# Side-chain replacements in a minibinder against a MaoC family dehydratase domain

The starting design was a 72-residue minibinder modelled against a MaoC family dehydratase N-terminal domain-containing protein from Bdellovibrionota.

Target sequence: MSPPMDGLKSQIGRLSSERKVTLSGTEMRDFATCVKATVGATSHSPISSVAIPTVFTIFRQGEFELMDALGIQLKQVLHAEQEYELKAPLSPSEEIRFVTRLASVVEKKSKTANMAFMAFETDFVRVADEVTVATARSTMVYRELLG

Starting binder: GAEELERRLLEVARAHGNEEGEEQAFNIVADVEAVVEGRAGVPVPADPAERDEVFEALQELAVRLFERALSQ

Here is the predicted structure of the unmutated complex.
């Protein structure tokens, strides 16, 4: 039995474990090609300005860890929204650590279901200099059927 | 579009017998949509036809990377 929606609100602020990944230059270049970014488009690192979701999709493991800890399986939720903000250029071979938090829970009711909109926020930090290079926000809708 | 990408990713996951992969298909589609819709911090073309080209290229990349990941 999934936890009640009131139990979800008590978990706001809960953190995942810390994870690390090393950025792949090949994946970053392939992504840049897909989005029609030109090499040299930025003055600092043309590849790094476009390394988003192929690089960061795999880094949603903190969200999955938190949902698992809450007793929520991915098949019980709808992924409503995904947003990323790049804050600094990314380069191949950089080690990035990241931690996810359950940032908010907003309840909405309908005649057939109670819904909880959960927002998970992730900070991506470059290990070498402790600079936050990106943030992500995922909105998941957990649905509890009435009847 | 997104429906075709989802179908392709589910097909890959099922071919590998990977139940967790089936759940990831929806997350990958959401990430591709975020990029094409300008929510990923990456400049996207204003022209809808060029955005379609970006989506198609990302779809091929996503399927390829997903297949590689599940083959390990």
């Amino acid at each position: 039995m999934s936890p009640p929606m009131d139990g979800l609100k008590s978990q706001i602020g809960r953190l995942s474990s810390e994870r690390k990944v090393t950025l792949s230059g090949t994946e970053m270049r392939d992504f840049a090609t897909c989005v029609k970014a030109t090499v040299g488009a930025t003055s600092h690192s043309p590849i790094s300005s476009v390394a988003i979701p192929t690089v960061f999709t795999i880094f949603r493991q903190g969200e999955f860890e938190l949902m698992d800890a809450l007793g929520i399986q991915l098949k019980q939720v709808l992924h409503a929204e995904q947003e990323y903000e790049l804050k600094a250029p990314l380069s191949p071979s950089e080690e990035i650590r990241f931690v996810t938090r359950l940032a908010s829970v907003v309840e909405k009711k309908s005649k057939t279901a109670n819904m909880a909109f959960m927002a998970f926020e992730t900070d991506f930090v470059r290990v070498a200099d402790e600079v936050t290079v990106a943030t992500a926000r995922s909105t998941m809708v957990y649905r509890e059927l009435l009847g | 579009g997104a429906e075709e990408l989802e179908r392709r990713l589910l097909e890959v996951a099922r071919a590998h017998g990977n139940e967790e992969g089936e759940e990831q298909a929806f997350n990958i589609v959401a990430d591709v949509e975020a990029v094409v819709e300008g929510r990923a911090g990456v400049p996207v073309p204003a022209d809808p036809a060029e955005r379609d080209e970006v989506f198609e290229a990302l779809q091929e990349l996503a399927v390829r990377l997903f297949e590689r990941a599940l083959s390990q």

Nothing here was made or assayed; all structures and binding effects were computed.

The binder's second helix ran past target R60, F64 and L74 and the strand bearing H79, Q82 and Y84. The following loop continued along that strand, and the third helix covered target F31, C34 and V35, flanked by salt bridges to D30 and K36. Each mutant was built from, and compared with, the best design so far, termed the parent. All replacements were in the binder.

## E20R and F26R

In the second helix, binder E20 had no consistent target contact, and F26 grazed target H79. With E20R and F26R, the predicted result was improved binding, and this mutant became the parent. R20 lay against target F64 and formed a salt bridge with D68, while R26 found no regular partner. Reversing the charge near D68 plausibly helped, although neither replacement was tried alone.

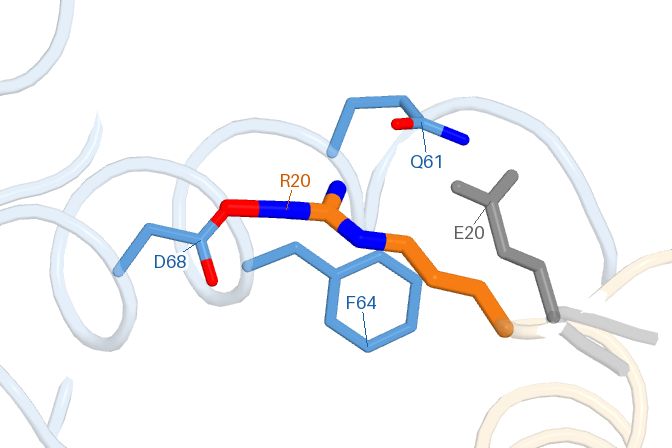
E20R near target Q61, F64 and D68, with the old side chain gray, the new one orange and target residues blue. Throughout, dashed lines are the polar contacts of just the one model drawn; a bond that most other predictions lack is treated as absent in the text.

## Q24V and D31R

In the same helix, binder Q24 rested on target F64, while D31 paired with R60 and hydrogen-bonded to Y84. With Q24V and D31R present, the modelled hold loosened. V24 only brushed the target. R31 gained contacts, including a salt bridge to target E63, but binder N27 lost its hydrogen bonds to R60. Placing a positive charge beside that arginine may have outweighed the gains.

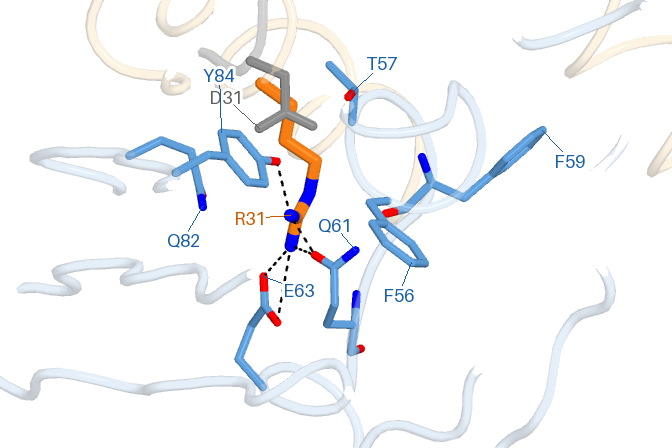
D31R among target F59, Q61, E63 and Y84.

## D31M and A57E

D31M removed the carboxylate that engaged target R60 and Y84, while A57E replaced a third-helix alanine touching target C34. Predicted binding went down. E57 still met C34, and M31 lay against target T57, R60, H79 and Q82, but the salt bridge and binder N27's hydrogen bonds to R60 disappeared. Both mutants lacking D31 thus suggested a need for its charge, though each carried a second replacement.

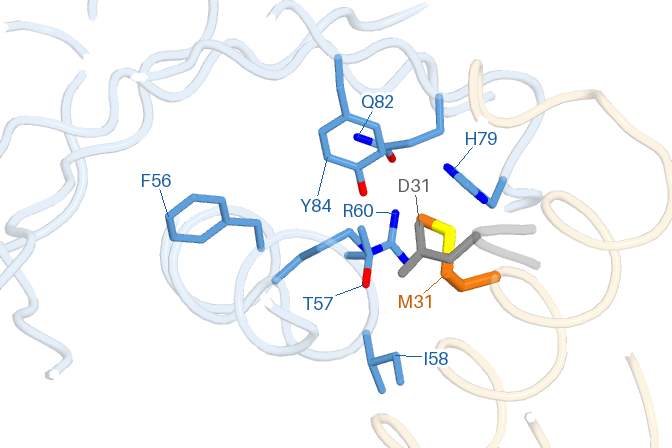
D31M beside target T57, R60, H79 and Y84.

## P45W

Binder P45, in the loop, skimmed target K36. P45W likely disfavored complex formation. The tryptophan reached target V35, but binder R39 lost a salt bridge to target E81, and other contacts lapsed. The bulky ring may have disturbed the seating of the loop.

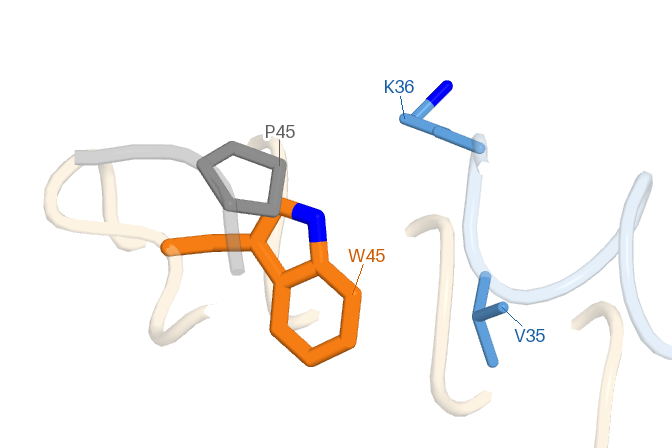
P45W near target V35 and K36.

## E53Y and L58V

In the third helix, binder E53 formed a salt bridge with target K36, and L58 nestled against F31, C34 and V35. Taking on E53Y and L58V brought a large predicted loss of binding. Y53 touched K36 without pairing its charge, and V58 reached only F31. The shorter valine probably underfilled this hydrophobic patch, although the two effects were not separated.

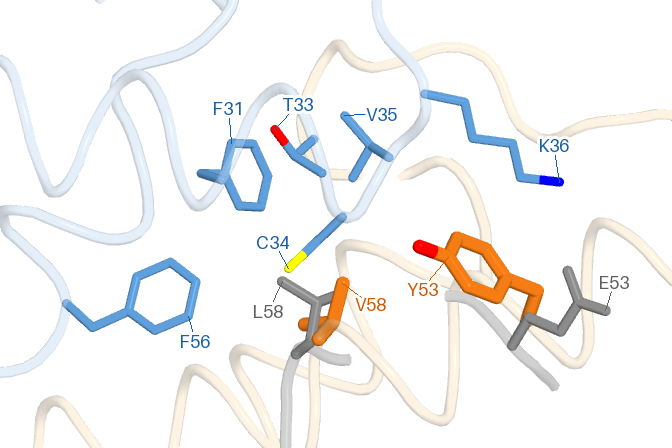
L58V and E53Y beside target F31, C34, V35 and K36.

## E23I

Binder E23, in the second helix, leaned on target L74. With E23I, the computed hold tightened, and this mutant became the parent. I23 settled against target F64. A nonpolar side chain presumably suited these hydrophobic surroundings better than a carboxylate, which is costly to withdraw from water.

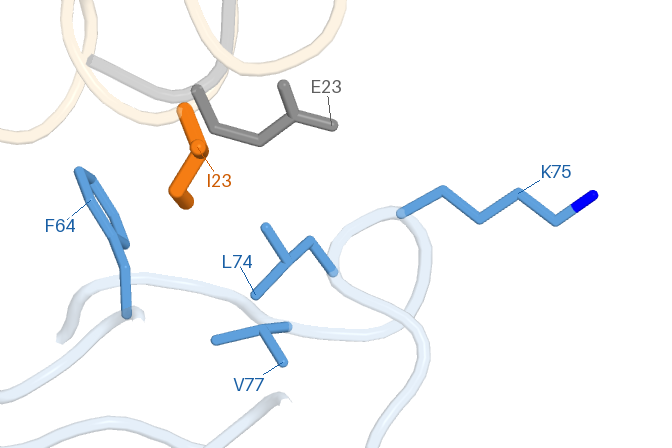
E23I near target F64, L74 and V77.

## L65P

Binder L65, in the third helix, contacted target E27. Binding was predicted to fall with L65P. The proline made no lasting contact, and neighboring R64 lost its salt bridge to target D30. Lacking an amide hydrogen, proline may have distorted the helix.

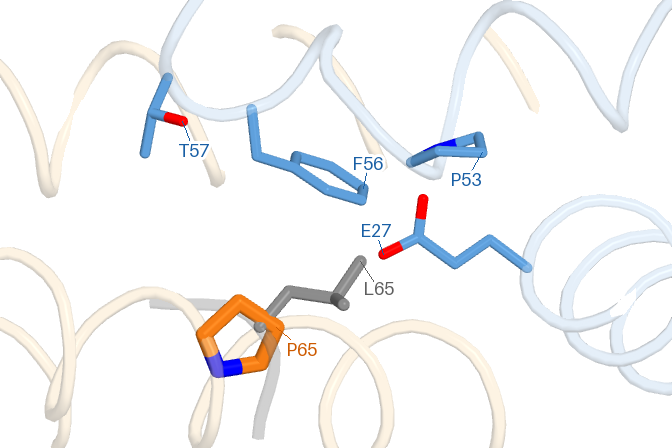
L65P near target E27, P53 and F56.

## R39T

In the loop, binder R39 formed a salt bridge with target E81, lay along E83 and hydrogen-bonded to the backbones of Q82 and Y84. R39T likely disfavored complex formation, and strongly so. T39 retained none of these contacts, and binder A40 left Y84. Threonine apparently lacked the reach and charge to secure the loop to this acidic strand.

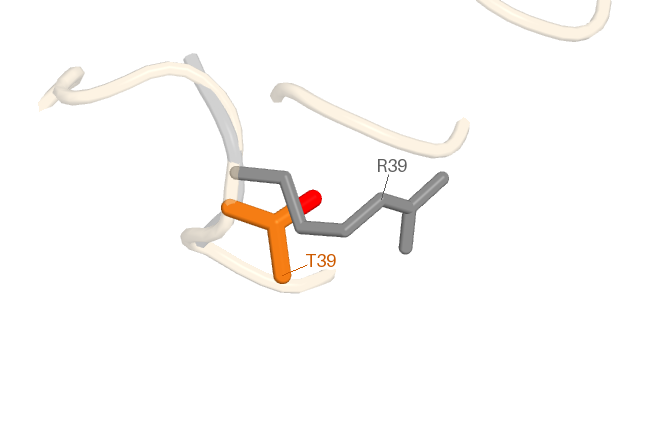
R39T, with the old binder overlaid on the new pose and no target residue near enough to draw.

## R64M

Binder R64, in the third helix, formed a salt bridge with target D30. R64M produced essentially no change in predicted binding, and the parent was retained. Methionine only grazed D30. The ion pair seemed dispensable, perhaps because water competes well for charges at an interface's edge.

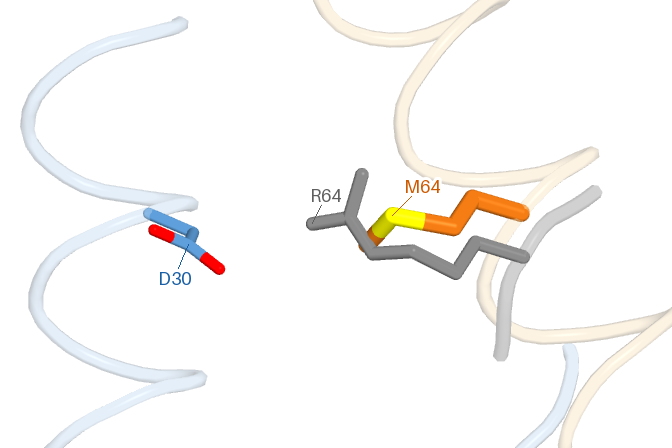
R64M beside target D30.

## Q24L and L58K

Binder Q24 touched target F64, and L58 covered F31, C34 and V35. With Q24L and L58K present, the predicted hold loosened greatly. The mutant could not be placed reliably on the target, so no new contacts could be assigned. Lysine's charge on a hydrophobic patch was the likelier cause, though Q24L may have contributed.

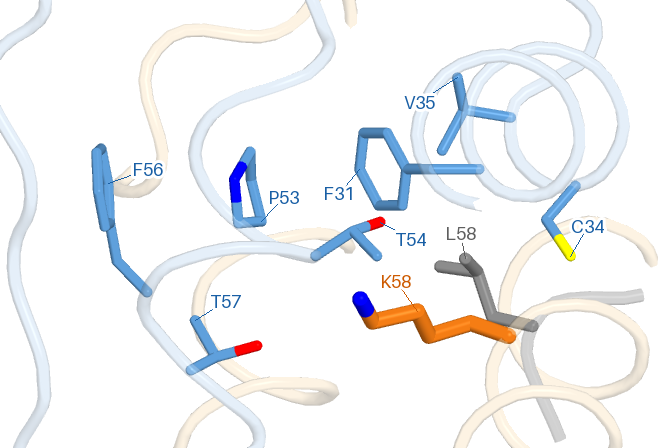
L58K near target F31, C34, V35 and F56.

## V54T and A57K

In the third helix, binder V54 contacted target V35 and K36, and A57 contacted C34. With V54T and A57K, computed binding stayed about level, and neither was kept. T54 still met V35, and K57 still met C34. Binder E53's salt bridge to K36 vanished without evident cost, suggesting a tolerant rim.

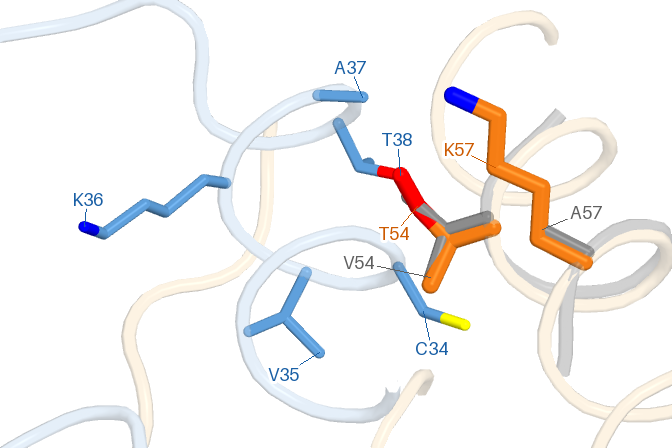
V54T and A57K beside target C34, V35 and K36.

## L58I

L58I exchanged the binder leucine on target F31, C34 and V35 for its isomer. This likely disfavored complex formation. I58 touched target V35 and F56 but left F31 and C34. Since size and hydrophobicity were preserved, the site appeared to select for leucine's shape.

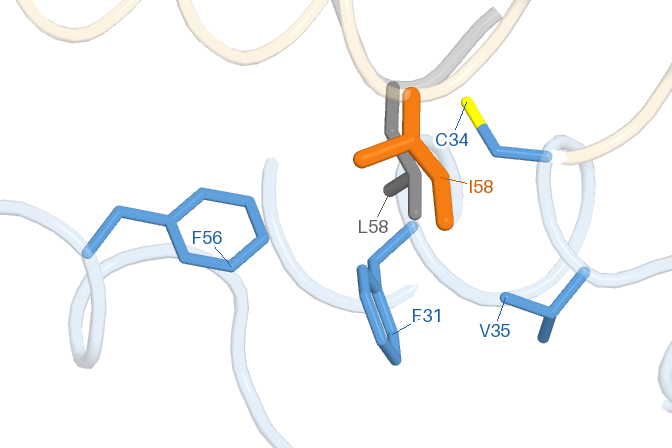
L58I among target F31, C34, V35 and F56.

## I28V and L65Q

Binder I28, in the second helix, touched target F56, and L65 touched E27. Adopting I28V and L65Q made little difference to predicted binding, and the parent stood. V28 stayed on F56, while Q65 hydrogen-bonded to target T54. Binder R64's salt bridge was again lost, so the earlier L65P penalty probably reflected proline's backbone constraints more than missing contacts.

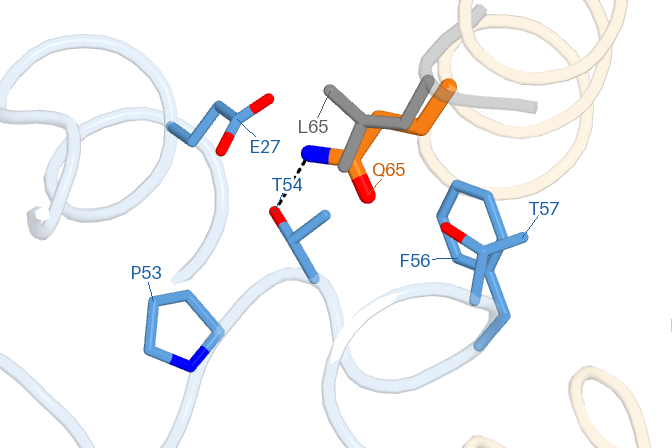
L65Q near target E27, T54 and F56.

## R39L

R39L replaced the binder arginine that engaged the target strand from E81 to Y84. With leucine present, the modelled hold weakened sharply. Only the backbone hydrogen bond to Y84 survived. Together with R39T, this implied that the loop depended on arginine's long, charged, hydrogen-donating side chain.

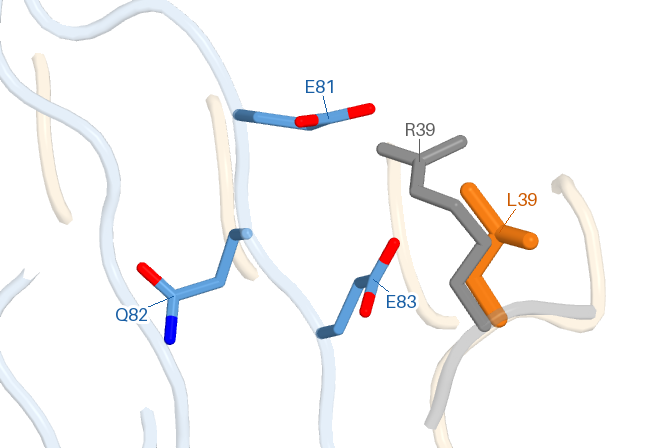
R39L beside target E81, Q82 and E83.

## P45A

P45A replaced the binder's loop proline, which lightly touched target K36. Predicted binding stayed put, and the parent was kept. Alanine had no persistent target contact. Proline itself therefore seemed unnecessary, pointing to bulk as the difficulty with tryptophan.

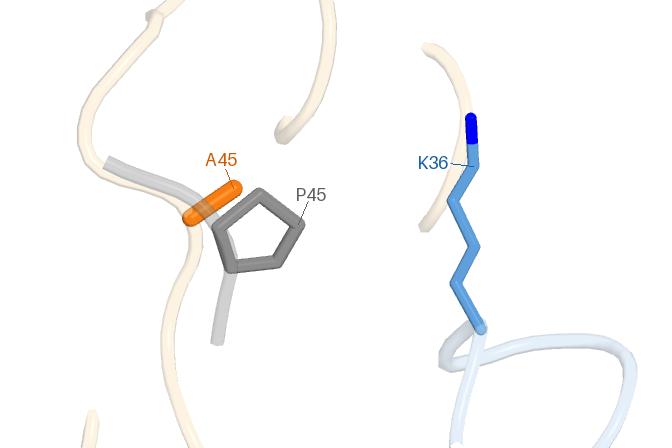
P45A near target K36.

## A34N and L58Y

Binder A34, in the second helix, sat against target Q82, and L58 against F31, C34 and V35. A34N with L58Y likely disfavored complex formation. The binder shifted: N34 lost contact, Y58 met target F31 and T54, and binder N27 parted from R60. Tyrosine may have been too large for the leucine site, but A34N could also have driven the movement.

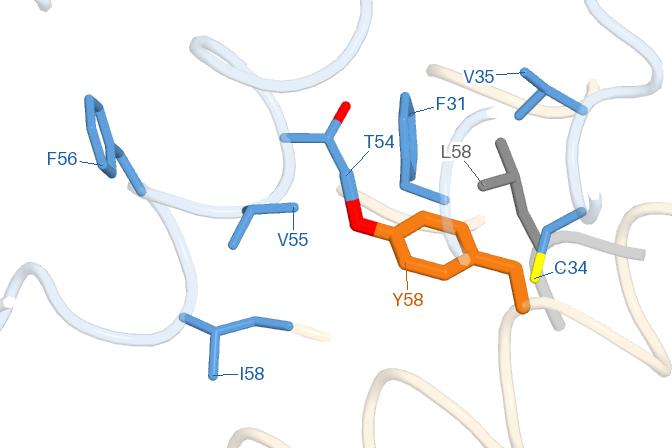
L58Y among target F31, C34, V35 and T54.

## A40E

Binder A40, in the loop, rested against target Y84. Introducing A40E resulted in a large computed loss of binding. E40 still touched Y84, but binder R39 lost its bonds to target E81 and Q82, and A34 left Q82. The larger, charged side chain probably pushed the loop out of position.

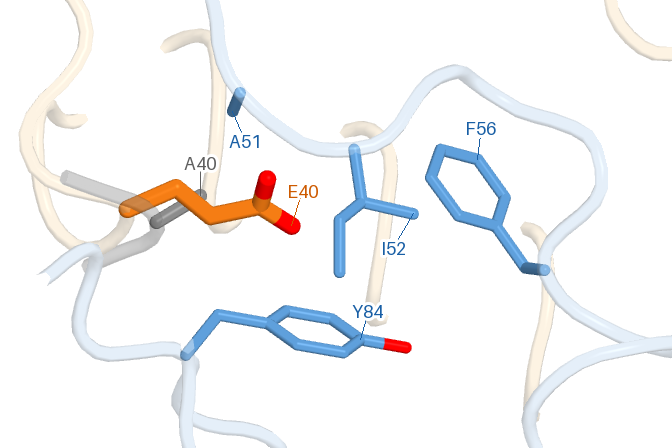
A40E near target I52, F56 and Y84.

## N27F

Binder N27, in the second helix, lay against target R60 and hydrogen-bonded to it, partly through the backbone. With N27F, the predicted hold tightened, and this mutant became the parent. F27 kept the backbone bond and contacted target R60, F64, M67, H79 and M140. Binder I23 left F64, while R26 gained a hydrogen bond to the backbone of target L74. The ring apparently filled a largely nonpolar pocket that asparagine could not.

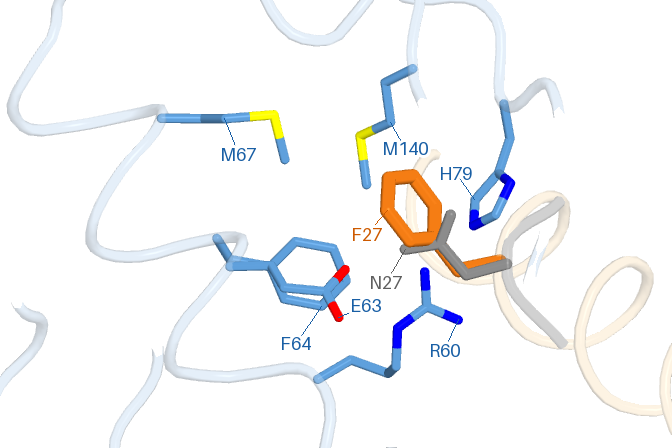
N27F among target R60, F64, M67, H79 and M140.

## P43S and L61R

Binder P43, in the loop, brushed target V35 and V50, while L61, in the third helix, lay on D30, F31 and C34. With P43S and L61R, predicted binding was about unchanged, and neither was carried forward. S43 still grazed V35. R61 remained on F31 and C34, adding salt bridges to target E27 and D30 and a hydrogen bond to T54. The cost of partly burying its charge may have offset these gains.

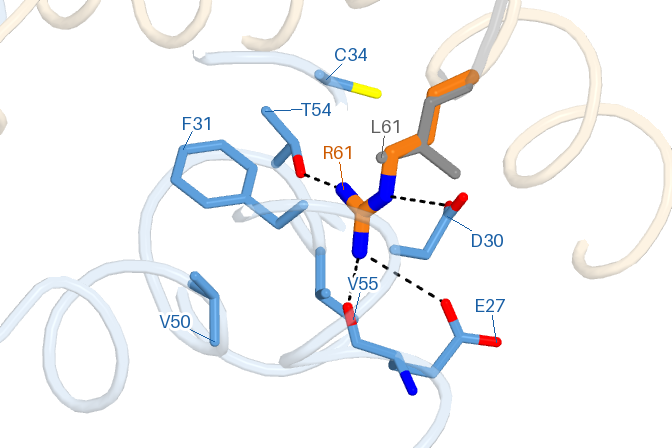
L61R beside target E27, D30, F31 and T54.

## The resulting design

The best design carried E20R, E23I, F26R and N27F. Its interface was modelled with confidence, and its predicted binding was far better than that of the starting design.

Final binder: GAEELERRLLEVARAHGNERGEIQARFIVADVEAVVEGRAGVPVPADPAERDEVFEALQELAVRLFERALSQ

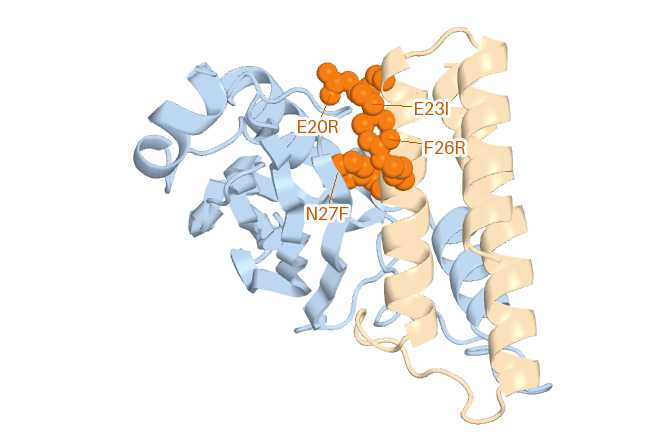
The final complex, with the target pale blue, the binder pale orange and side chains differing from the start as orange spheres.

## What the target wanted from a binder

The predictions favored nonpolar side chains around target F64: an aromatic ring at binder position 27, reaching M67, H79 and M140, and isoleucine at 23, which finally rested on L74. On the patch formed by target F31, C34 and V35, they favored leucine at binder position 58. Every mutant replacing it fared worse, although only isoleucine was tried alone.

The predictions also favored arginine at binder position 39, facing target E81 and the strand backbone, with a small residue at 40 against Y84. Aspartate at 31, opposite target R60, and arginine at 20, opposite D68, appeared useful, but were assessed only in paired replacements.

Binder positions 28, 43, 54, 57, 61, 64 and 65 tolerated some change, and adding or removing salt bridges along the third helix appeared to matter little. The changes to avoid, according to the models, were loss of R39 or L58, glutamate at 40, a bulky ring at 45 and proline within the third helix.